The target is a DUF6916 domain-containing protein from Pseudomonadota.

Target sequence: MTVPTHAALLAAIGQPFVLSTPDGRSVQARLAAAPDGIPMDETYVCYSAIFELPEGVRLPQEVFRITAPNGDAWDLLATPTRPEGVHAMMTAVMHCLRSPIPAEQAGEPHRIT

Starting minibinder sequence: SKLEKRAEKIARQIVLTILEYAKKNGSPLTPDEIKKIIRQVVKQVLGKHGLSEKIQNALVELLKKFVKGQGFKLDKDKMIDFLSEALFILMSQ

In silico complex, binder last:
Amino acid sequence: MTVPTHAALLAAIGQPFVLSTPDGRSVQARLAAAPDGIPMDETYVCYSAIFELPEGVRLPQEVFRITAPNGDAWDLLATPTRPEGVHAMMTAVMHCLRSPIPAEQAGEPHRIT
Amino acid sequence: SKLEKRAEKIARQIVLTILEYAKKNGSPLTPDEIKKIIRQVVKQVLGKHGLSEKIQNALVELLKKFVKGQGFKLDKDKMIDFLSEALFILMSQ
């Protein structure tokens, strides 16, 4: 997958992710939230991943290798956004075609595209 | 035309993604930060749609110039209109 699914992010809220810079440094960050955004139309989804950095850690805007606890990794542009308390926050945006409905919800018999 | 509609959809995806990055929940983005967002989003989206590096790089430069001419104000409708036309022209060549 070229980006994490929204469902995977929602399930991983609170978990440690690793943000790696192009120069090889890594920072562990907690996934604090994965809010909805505004998709271009009904066939797309738009959502964000908001990462909480350790106290005293700051990162510039960059394309990071972001690695989930299960080892999945993606290259995502992340920007600094409003800090929360003593924590700097980094946000990546995903805006892509809607994924198939997960198996437990696959009982819906009809889609029109 | 179908090509015009495709260009508009792609342009809308690009612009809405750029605007999600630019939400004013923190410090304002600098012009350099805005240009970097433009480059990354345009190349990522156009690359996903199978458009050539030449088209990608051309659209990046056109959108950067357009936004600079707007004083780095990110107006959704103006950006979509500009980008739709620019992309349609590039895809037609």
């Amino acid at each position: 997958m070229t980006v994490p699914t929204h469902a995977a992010l929602l399930a991983a809220i609170g978990q440690p992710f690793v943000l790696s810079t192009p120069d090889g440094r890594s920072v562990q960050a907690r996934l604090a939230a994965a809010p909805d955004g505004i998709p271009m139309d009904e066939t797309y989804v738009c959502y964000s991943a908001i990462f909480e950095l350790p106290e005293g850690v700051r990162l510039p805007q960059e394309v990071f290798r972001i690695t989930a606890p299960n080892g999945d990794a993606w290259d995502l542009l992340a920007t600094p956004t409003r800090p929360e308390g003593v924590h700097a926050m980094m946000t990546a945006v995903m805006h892509c075609l809607r994924s198939p409905i997960p198996a437990e919800q696959a009982g819906e018999p009809h889609r029109i595209t | 035309s179908k090509l015009e509609k495709r260009a508009e959809k792609i342009a809308r995806q690009i612009v809405l993604t750029i605007l999600e990055y630019a939400k004013k929940n923190g410090s304002p983005l600098t012009p350099d930060e805005i240009k970097k967002i433009i480059r990354q989003v345009v190349k990522q989206v156009l690359g996903k749609h199978g458009l050539s590096e030449k088209i990608q790089n051309a659209l990046v430069e056109l959108l950067k110039k357009f936004v600079k001419g707007q004083g780095f104000k990110l107006d959704k409708d103006k950006m979509i209109d500009f980008l739709s036309e620019a992309l349609f022209i590039l895809m037609s060549q």

Every structure and outcome here is a model's prediction, and none has been tested in the lab.

## Serine at 17

Is T17S a predicted gain, a loss, or a wash? A large loss. In the starting design, Thr17 on the binder's first helix lies against the target's His95 and hydrogen-bonds to it. Serine keeps the hydroxyl but drops a methyl group, which may help fit the side chain against the histidine ring. The variant cannot be placed reliably on the target, so that explanation is tentative, and the start remains the running best.

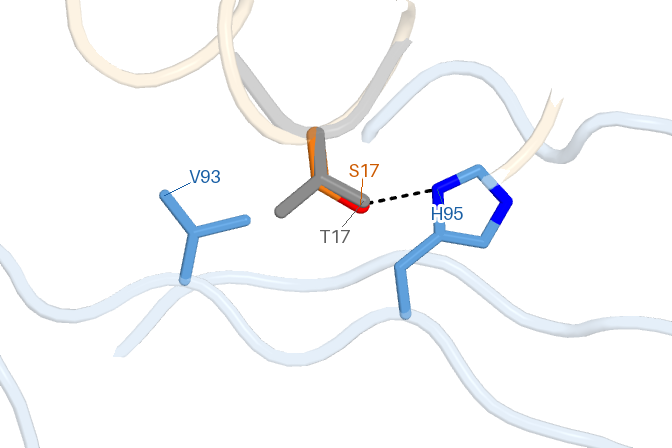
T17S beside target Val93 and His95, with the old side chain in gray, the new one in orange and the target's residues in blue. Dashes in these pictures mark polar contacts in a single prediction; only those that persist from model to model count as bonds in the text.

## Aspartate at 33

Does E33D hurt predicted binding? Yes, it does. Glu33, on the binder's second helix, rests against target Gln61 and hydrogen-bonds to it through its own backbone. Aspartate keeps the charge and still meets Gln61, but the hydrogen bond is gone, perhaps because the shorter side chain changes how the helix settles. Glu33 stays.

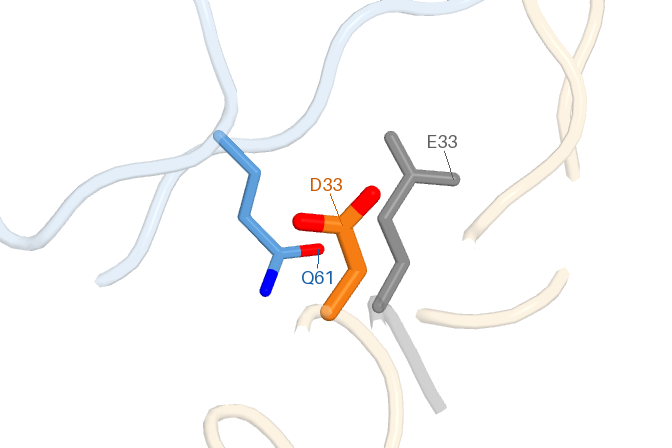
E33D next to target Gln61.

## Tryptophan at 26

In modelled binding, is G26W an improvement or a regression over the running best? A large improvement. Gly26, in the loop after the binder's first helix, only grazes target Arg82. Tryptophan spreads across the target loop of Thr81, Arg82 and Pro83, and its backbone hydrogen-bonds to that of Pro80. The broad ring probably buries surface that glycine leaves exposed.

Nearby, binder Lys24 now meets target Val93, and binder Asn25 touches and hydrogen-bonds to target Thr79. In exchange, binder Glu20 lets go of target Ile38 and Cys46, and binder Glu33 loses its hydrogen bond to target Gln61. G26W is carried forward in the new running best.

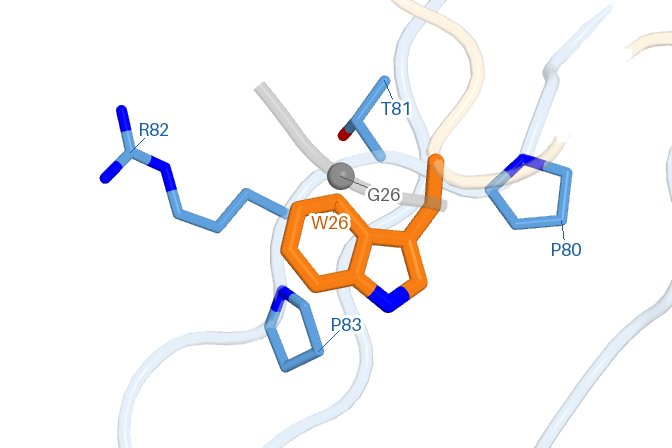
G26W with target Pro80, Thr81, Arg82 and Pro83.

## Glutamate at 36

Would K36E count as an affinity-maturing change? No, it sharply erodes predicted affinity. Lys36, on the binder's second helix, forms a salt bridge with target Glu62, whereas glutamate only brushes target Gln61. The likely cost is a lost attraction, compounded by a negative charge near an acidic residue. Lys36 is kept.

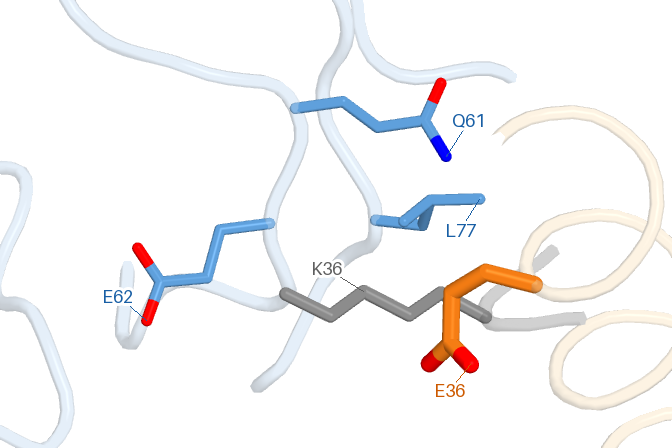
K36E near target Gln61, Glu62 and Leu77.

## Histidine at 33

Is E33H expected to help or hurt? It hurts, and badly. In the running best, binder Glu33 still leans on target Gln61. Histidine puts a stiff, mostly neutral ring in place of a flexible chain and may fit poorly there. The model finds no trustworthy arrangement for this complex, so contacts cannot confirm the idea. The replacement is dropped.

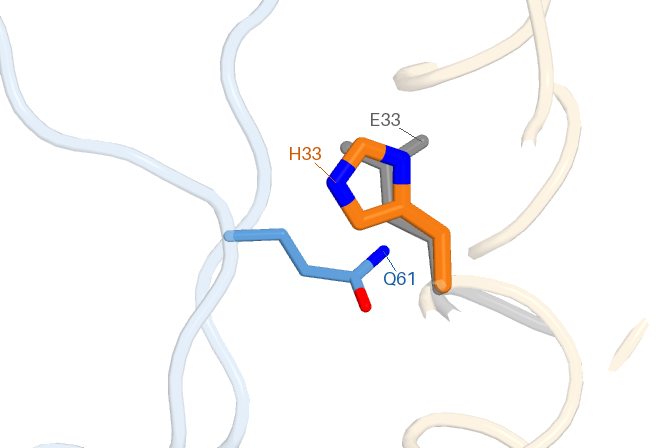
E33H laid onto the earlier design's pose, beside target Gln61.

## Lysine at 40

What does Q40K do to the computed strength of the complex? It weakens it greatly. Gln40, on the binder's second helix, nestles against target Val63 and Leu77 and hydrogen-bonds to the backbone of Asp75. A neutral amide suits a spot that combines greasy side chains with a polar backbone, while lysine's charge may be costly to bury there. With no dependable structure for the variant, this is an inference. Gln40 stays.

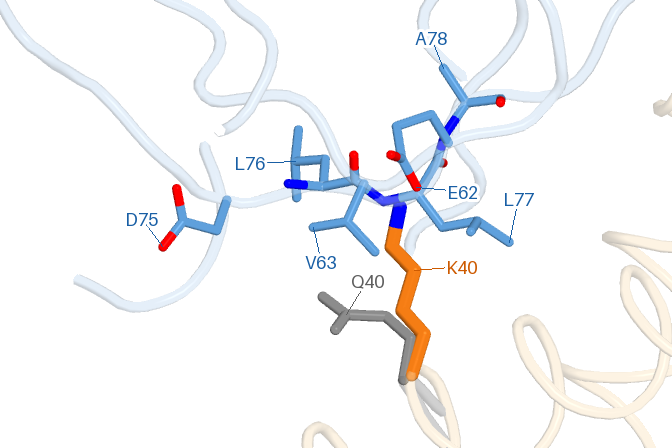
Q40K laid onto the earlier design's pose, among target Glu62, Val63 and Asp75 through Ala78.

## Phenylalanine at 16

A quick check on L16F: predicted gain, loss, or wash? A loss. Leu16, on the binder's first helix, touches target Met40 and His95. Phenylalanine keeps those partners and also reaches Ile38 and Pro39, while binder Arg12 and Glu20 pick up hydrogen bonds to the target backbone.

Farther along, however, binder Asn25 comes away from target Thr79, and binder Trp26 loses its bond to target Pro80. The larger ring may tilt the binder, tightening one region at the expense of another. Leu16 is retained.

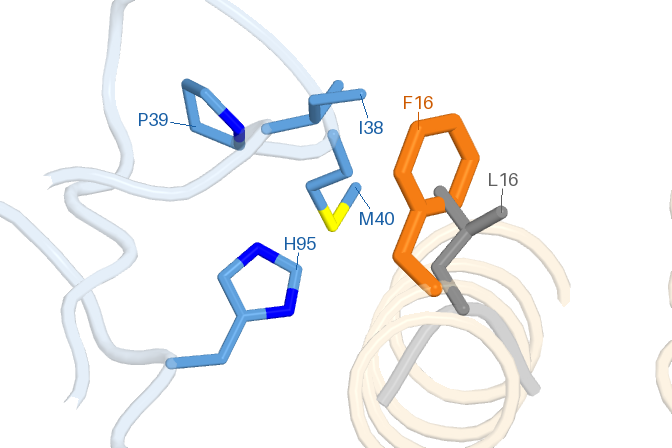
L16F with target Ile38, Pro39, Met40 and His95.

## Asparagine at 24

Does K24N hurt the modelled binding? Yes, it hurts. Lys24, at the end of the binder's first helix, lies against target Val93, plausibly using the hydrocarbon part of its long side chain. The shorter asparagine only skims Val93 and the surrounding surface, and binder Asn25 loses its hold on target Thr79. The running best keeps Lys24.

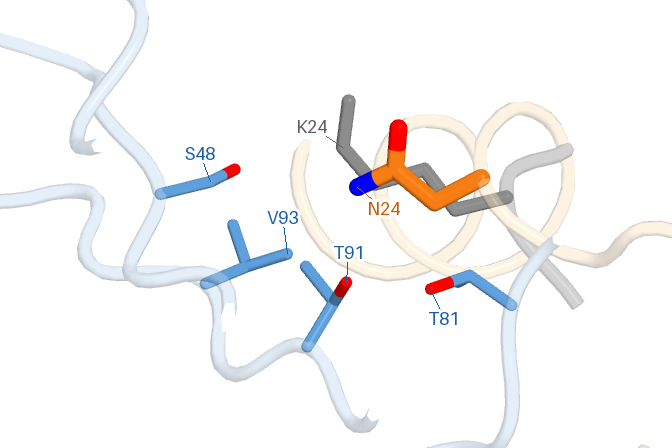
K24N amid target Ser48, Thr81, Thr91 and Val93.

## Glutamine at 33

Is the E33Q variant predicted to bind better or worse than the running best? Neither; it performs on par. On the binder's second helix, glutamine meets target Gln61 just as glutamate does. Taken with the aspartate and histidine results, this suggests that length and shape matter more here than charge. The replacement is not carried forward.

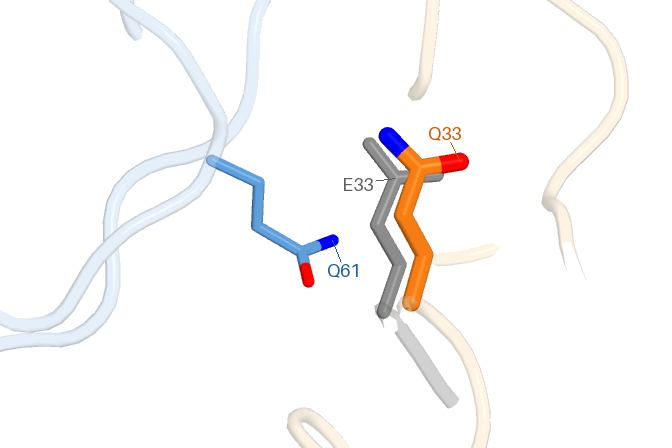
E33Q beside target Gln61.

## Leucine at 21

Would Y21L be expected to mature affinity? No, computed affinity falls steeply. Tyr21, on the binder's first helix, sits among target Leu77, Thr79, Ala92 and Val93, and hydrogen-bonds to the backbones of Leu77 and Val93. Leucine still touches Leu77 and Val93, but it covers less surface and has no hydroxyl to make those bonds. Being hydrophobic is apparently not enough at this site, and Tyr21 stays.

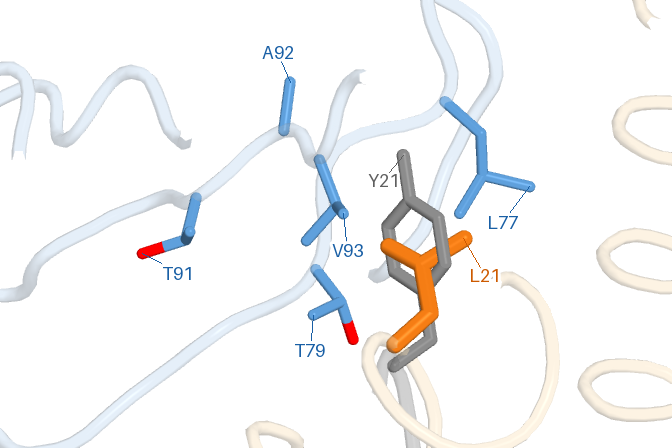
Y21L with target Leu77, Thr79, Thr91, Ala92 and Val93.

## Tryptophan at 49

Does H49W help or hurt in the prediction? It hurts a great deal. His49, on the binder's second helix, makes only glancing contact with target Leu97, and tryptophan makes equally faint contact with target Tyr44. The extra bulk finds no snug home, but the contacts do not explain so large a drop. His49 remains.

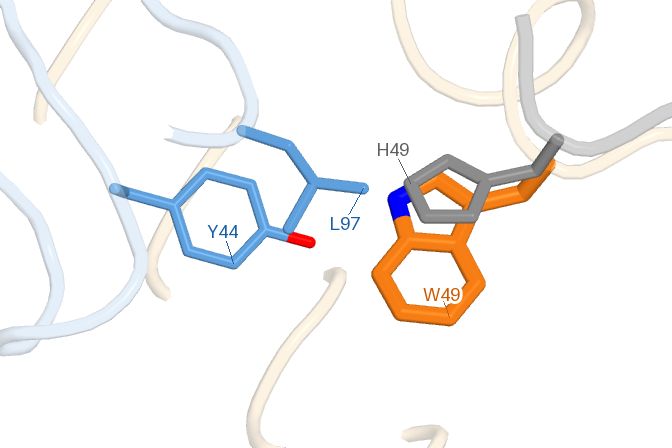
H49W near target Tyr44 and Leu97.

## Tryptophan at 20

What does E20W do to the predicted strength of the complex? It weakens it. Glu20, on the binder's first helix, touches target Val93. Tryptophan keeps that contact, extends to target Gly37, Ile38 and Cys46, and hydrogen-bonds to the Ile38 backbone. These contacts look favorable and do not account for the decline, a reminder that touching more of the target is no guarantee of a better design. Glu20 is kept.

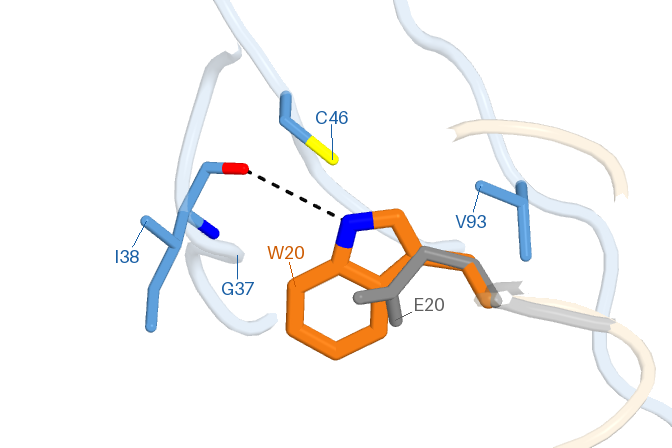
E20W with target Gly37, Ile38, Cys46 and Val93.

## Glutamate at 48

Is K48E a computed gain, a loss, or a wash? A gain. Lys48, on the binder's second helix, scarcely reaches target Thr2. Glutamate instead settles against target Cys96 and Leu97 and hydrogen-bonds to the Leu97 backbone. A carboxylate can accept a hydrogen bond from a backbone NH, which lysine's charged tip cannot, and this probably secures the helix against the target strand. K48E joins G26W in the running best.

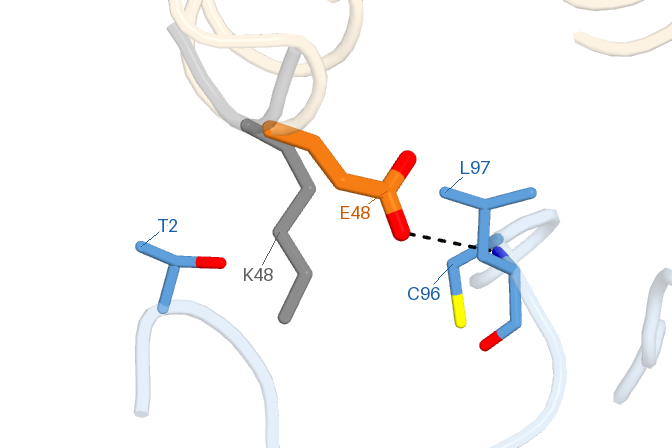
K48E with target Thr2, Cys96 and Leu97.

## Arginine at 9

Does K9R hurt binding? No, predicted binding is essentially unchanged. Lys9, on the binder's first helix, lies along target Met40 and forms a salt bridge with target Asp41. Arginine does the same and adds a hydrogen bond to target Thr43, while binder Gln13 slips off Met40. Those changes may cancel, or the shared positive charge may be what counts. Lys9 stays.

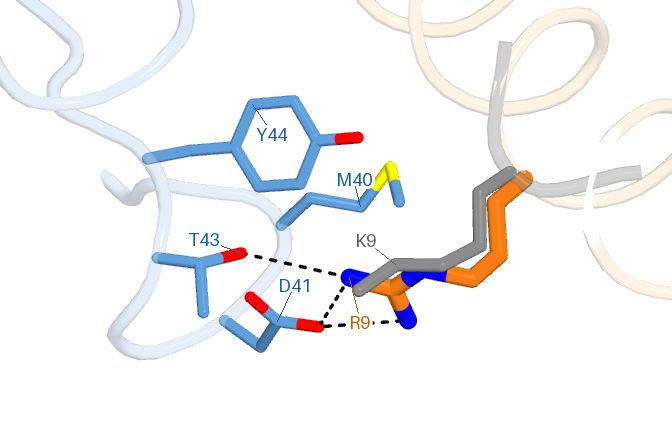
K9R among target Met40, Asp41, Thr43 and Tyr44.

## Glutamine at 33, alongside Glu48

With K48E in place, is E33Q a predicted improvement or a regression? Neither; it is level with the running best. Either side chain at binder position 33 rests against target Gln61, so the negative charge looks dispensable in this background too. The running best keeps Glu33.

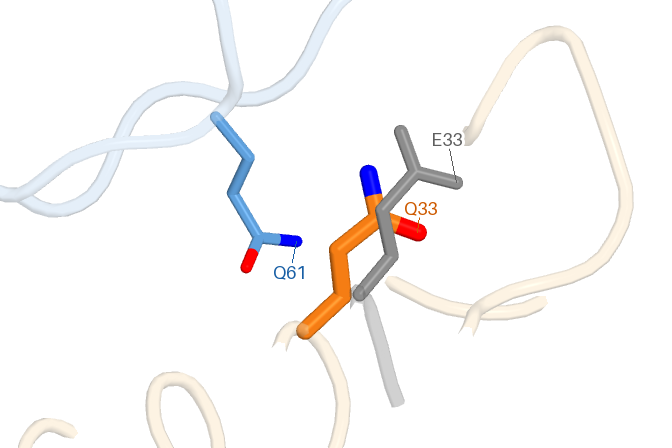
E33Q with target Gln61.

## Valine at 12

Would R12V be an affinity-maturing replacement? No, modelled affinity stays flat. Arg12, on the binder's first helix, contacts target Met40 without forming a salt bridge, and the much smaller valine preserves that contact. A modest nonpolar surface seems to serve as well as the long charged side chain. The replacement is not adopted.

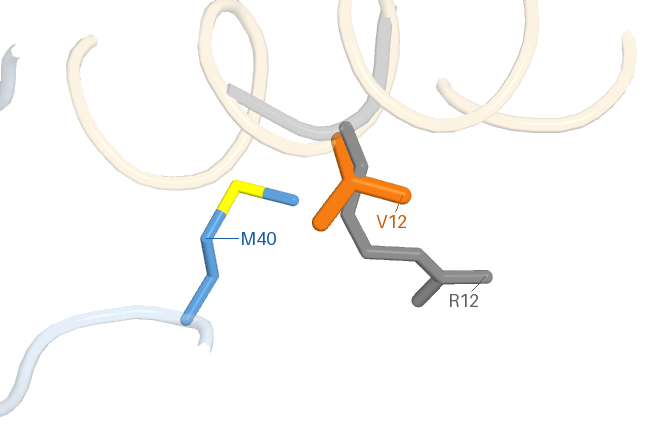
R12V beside target Met40.

## Isoleucine at 16

Does L16I help or hurt predicted binding? Neither. Isoleucine touches target Met40 and His95 just as binder Leu16 does, and neighboring Thr17 on the first helix recovers the hydrogen bond to His95 that it makes in the starting design. That bond brings no clear benefit. Set beside phenylalanine, the result suggests that this position tolerates different branching better than added bulk. Leu16 stays.

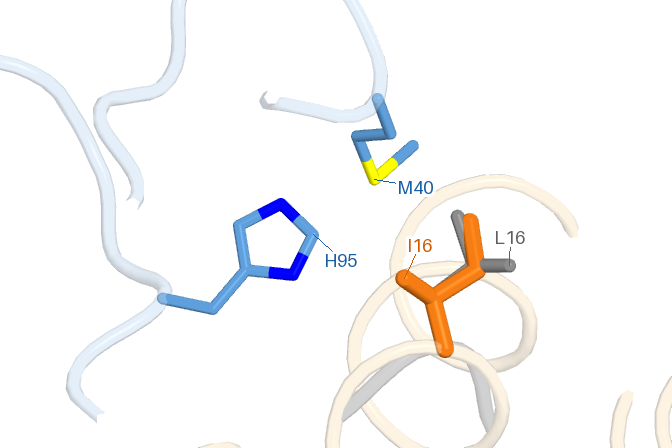
L16I with target Met40 and His95.

## What this target wants

The best design overall carries G26W and K48E. It is predicted to bind far better than the start, and its interface is modelled with confidence.

Final sequence: SKLEKRAEKIARQIVLTILEYAKKNWSPLTPDEIKKIIRQVVKQVLGEHGLSEKIQNALVELLKKFVKGQGFKLDKDKMIDFLSEALFILMSQ

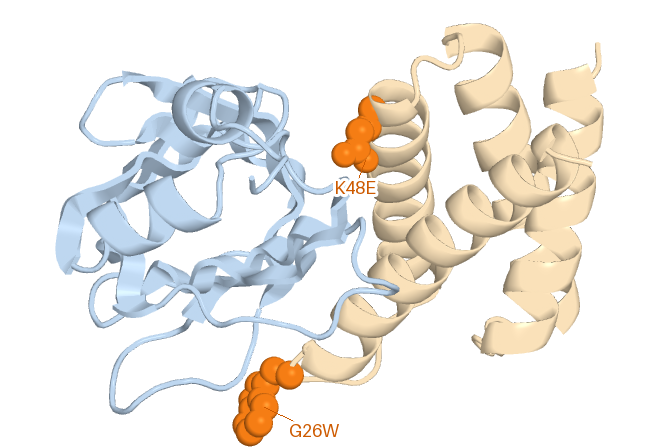
The whole final complex, with the target in pale blue, the binder in pale orange and the side chains that differ from the start as orange spheres.

The predictions favor a binder that meets the target's strands with side chains able to combine close packing with hydrogen bonding. That means tyrosine at 21 against target Leu77 and Val93, threonine at 17 against target His95, and a neutral glutamine at 40 by target Val63, Asp75 and Leu77. Around this center, they favor tryptophan at 26 over the target loop from Pro80 to Pro83, glutamate at 48 for the backbone of target Leu97, a positive charge at 36 facing target Glu62, and lysine's reach at 24 toward target Val93.

Other binder positions allow some choice: lysine or arginine at 9, arginine or valine at 12, leucine or isoleucine at 16, and glutamate or glutamine at 33. The predictions argue against trimming the side chains at 17, 21, 24 or 33, reversing the charge at 36, and putting lysine at 40. They also disfavor phenylalanine at 16, histidine at 33 and tryptophan at 20 or 49. Of the places where added aromatic bulk is tried, only loop position 26 is predicted to reward it.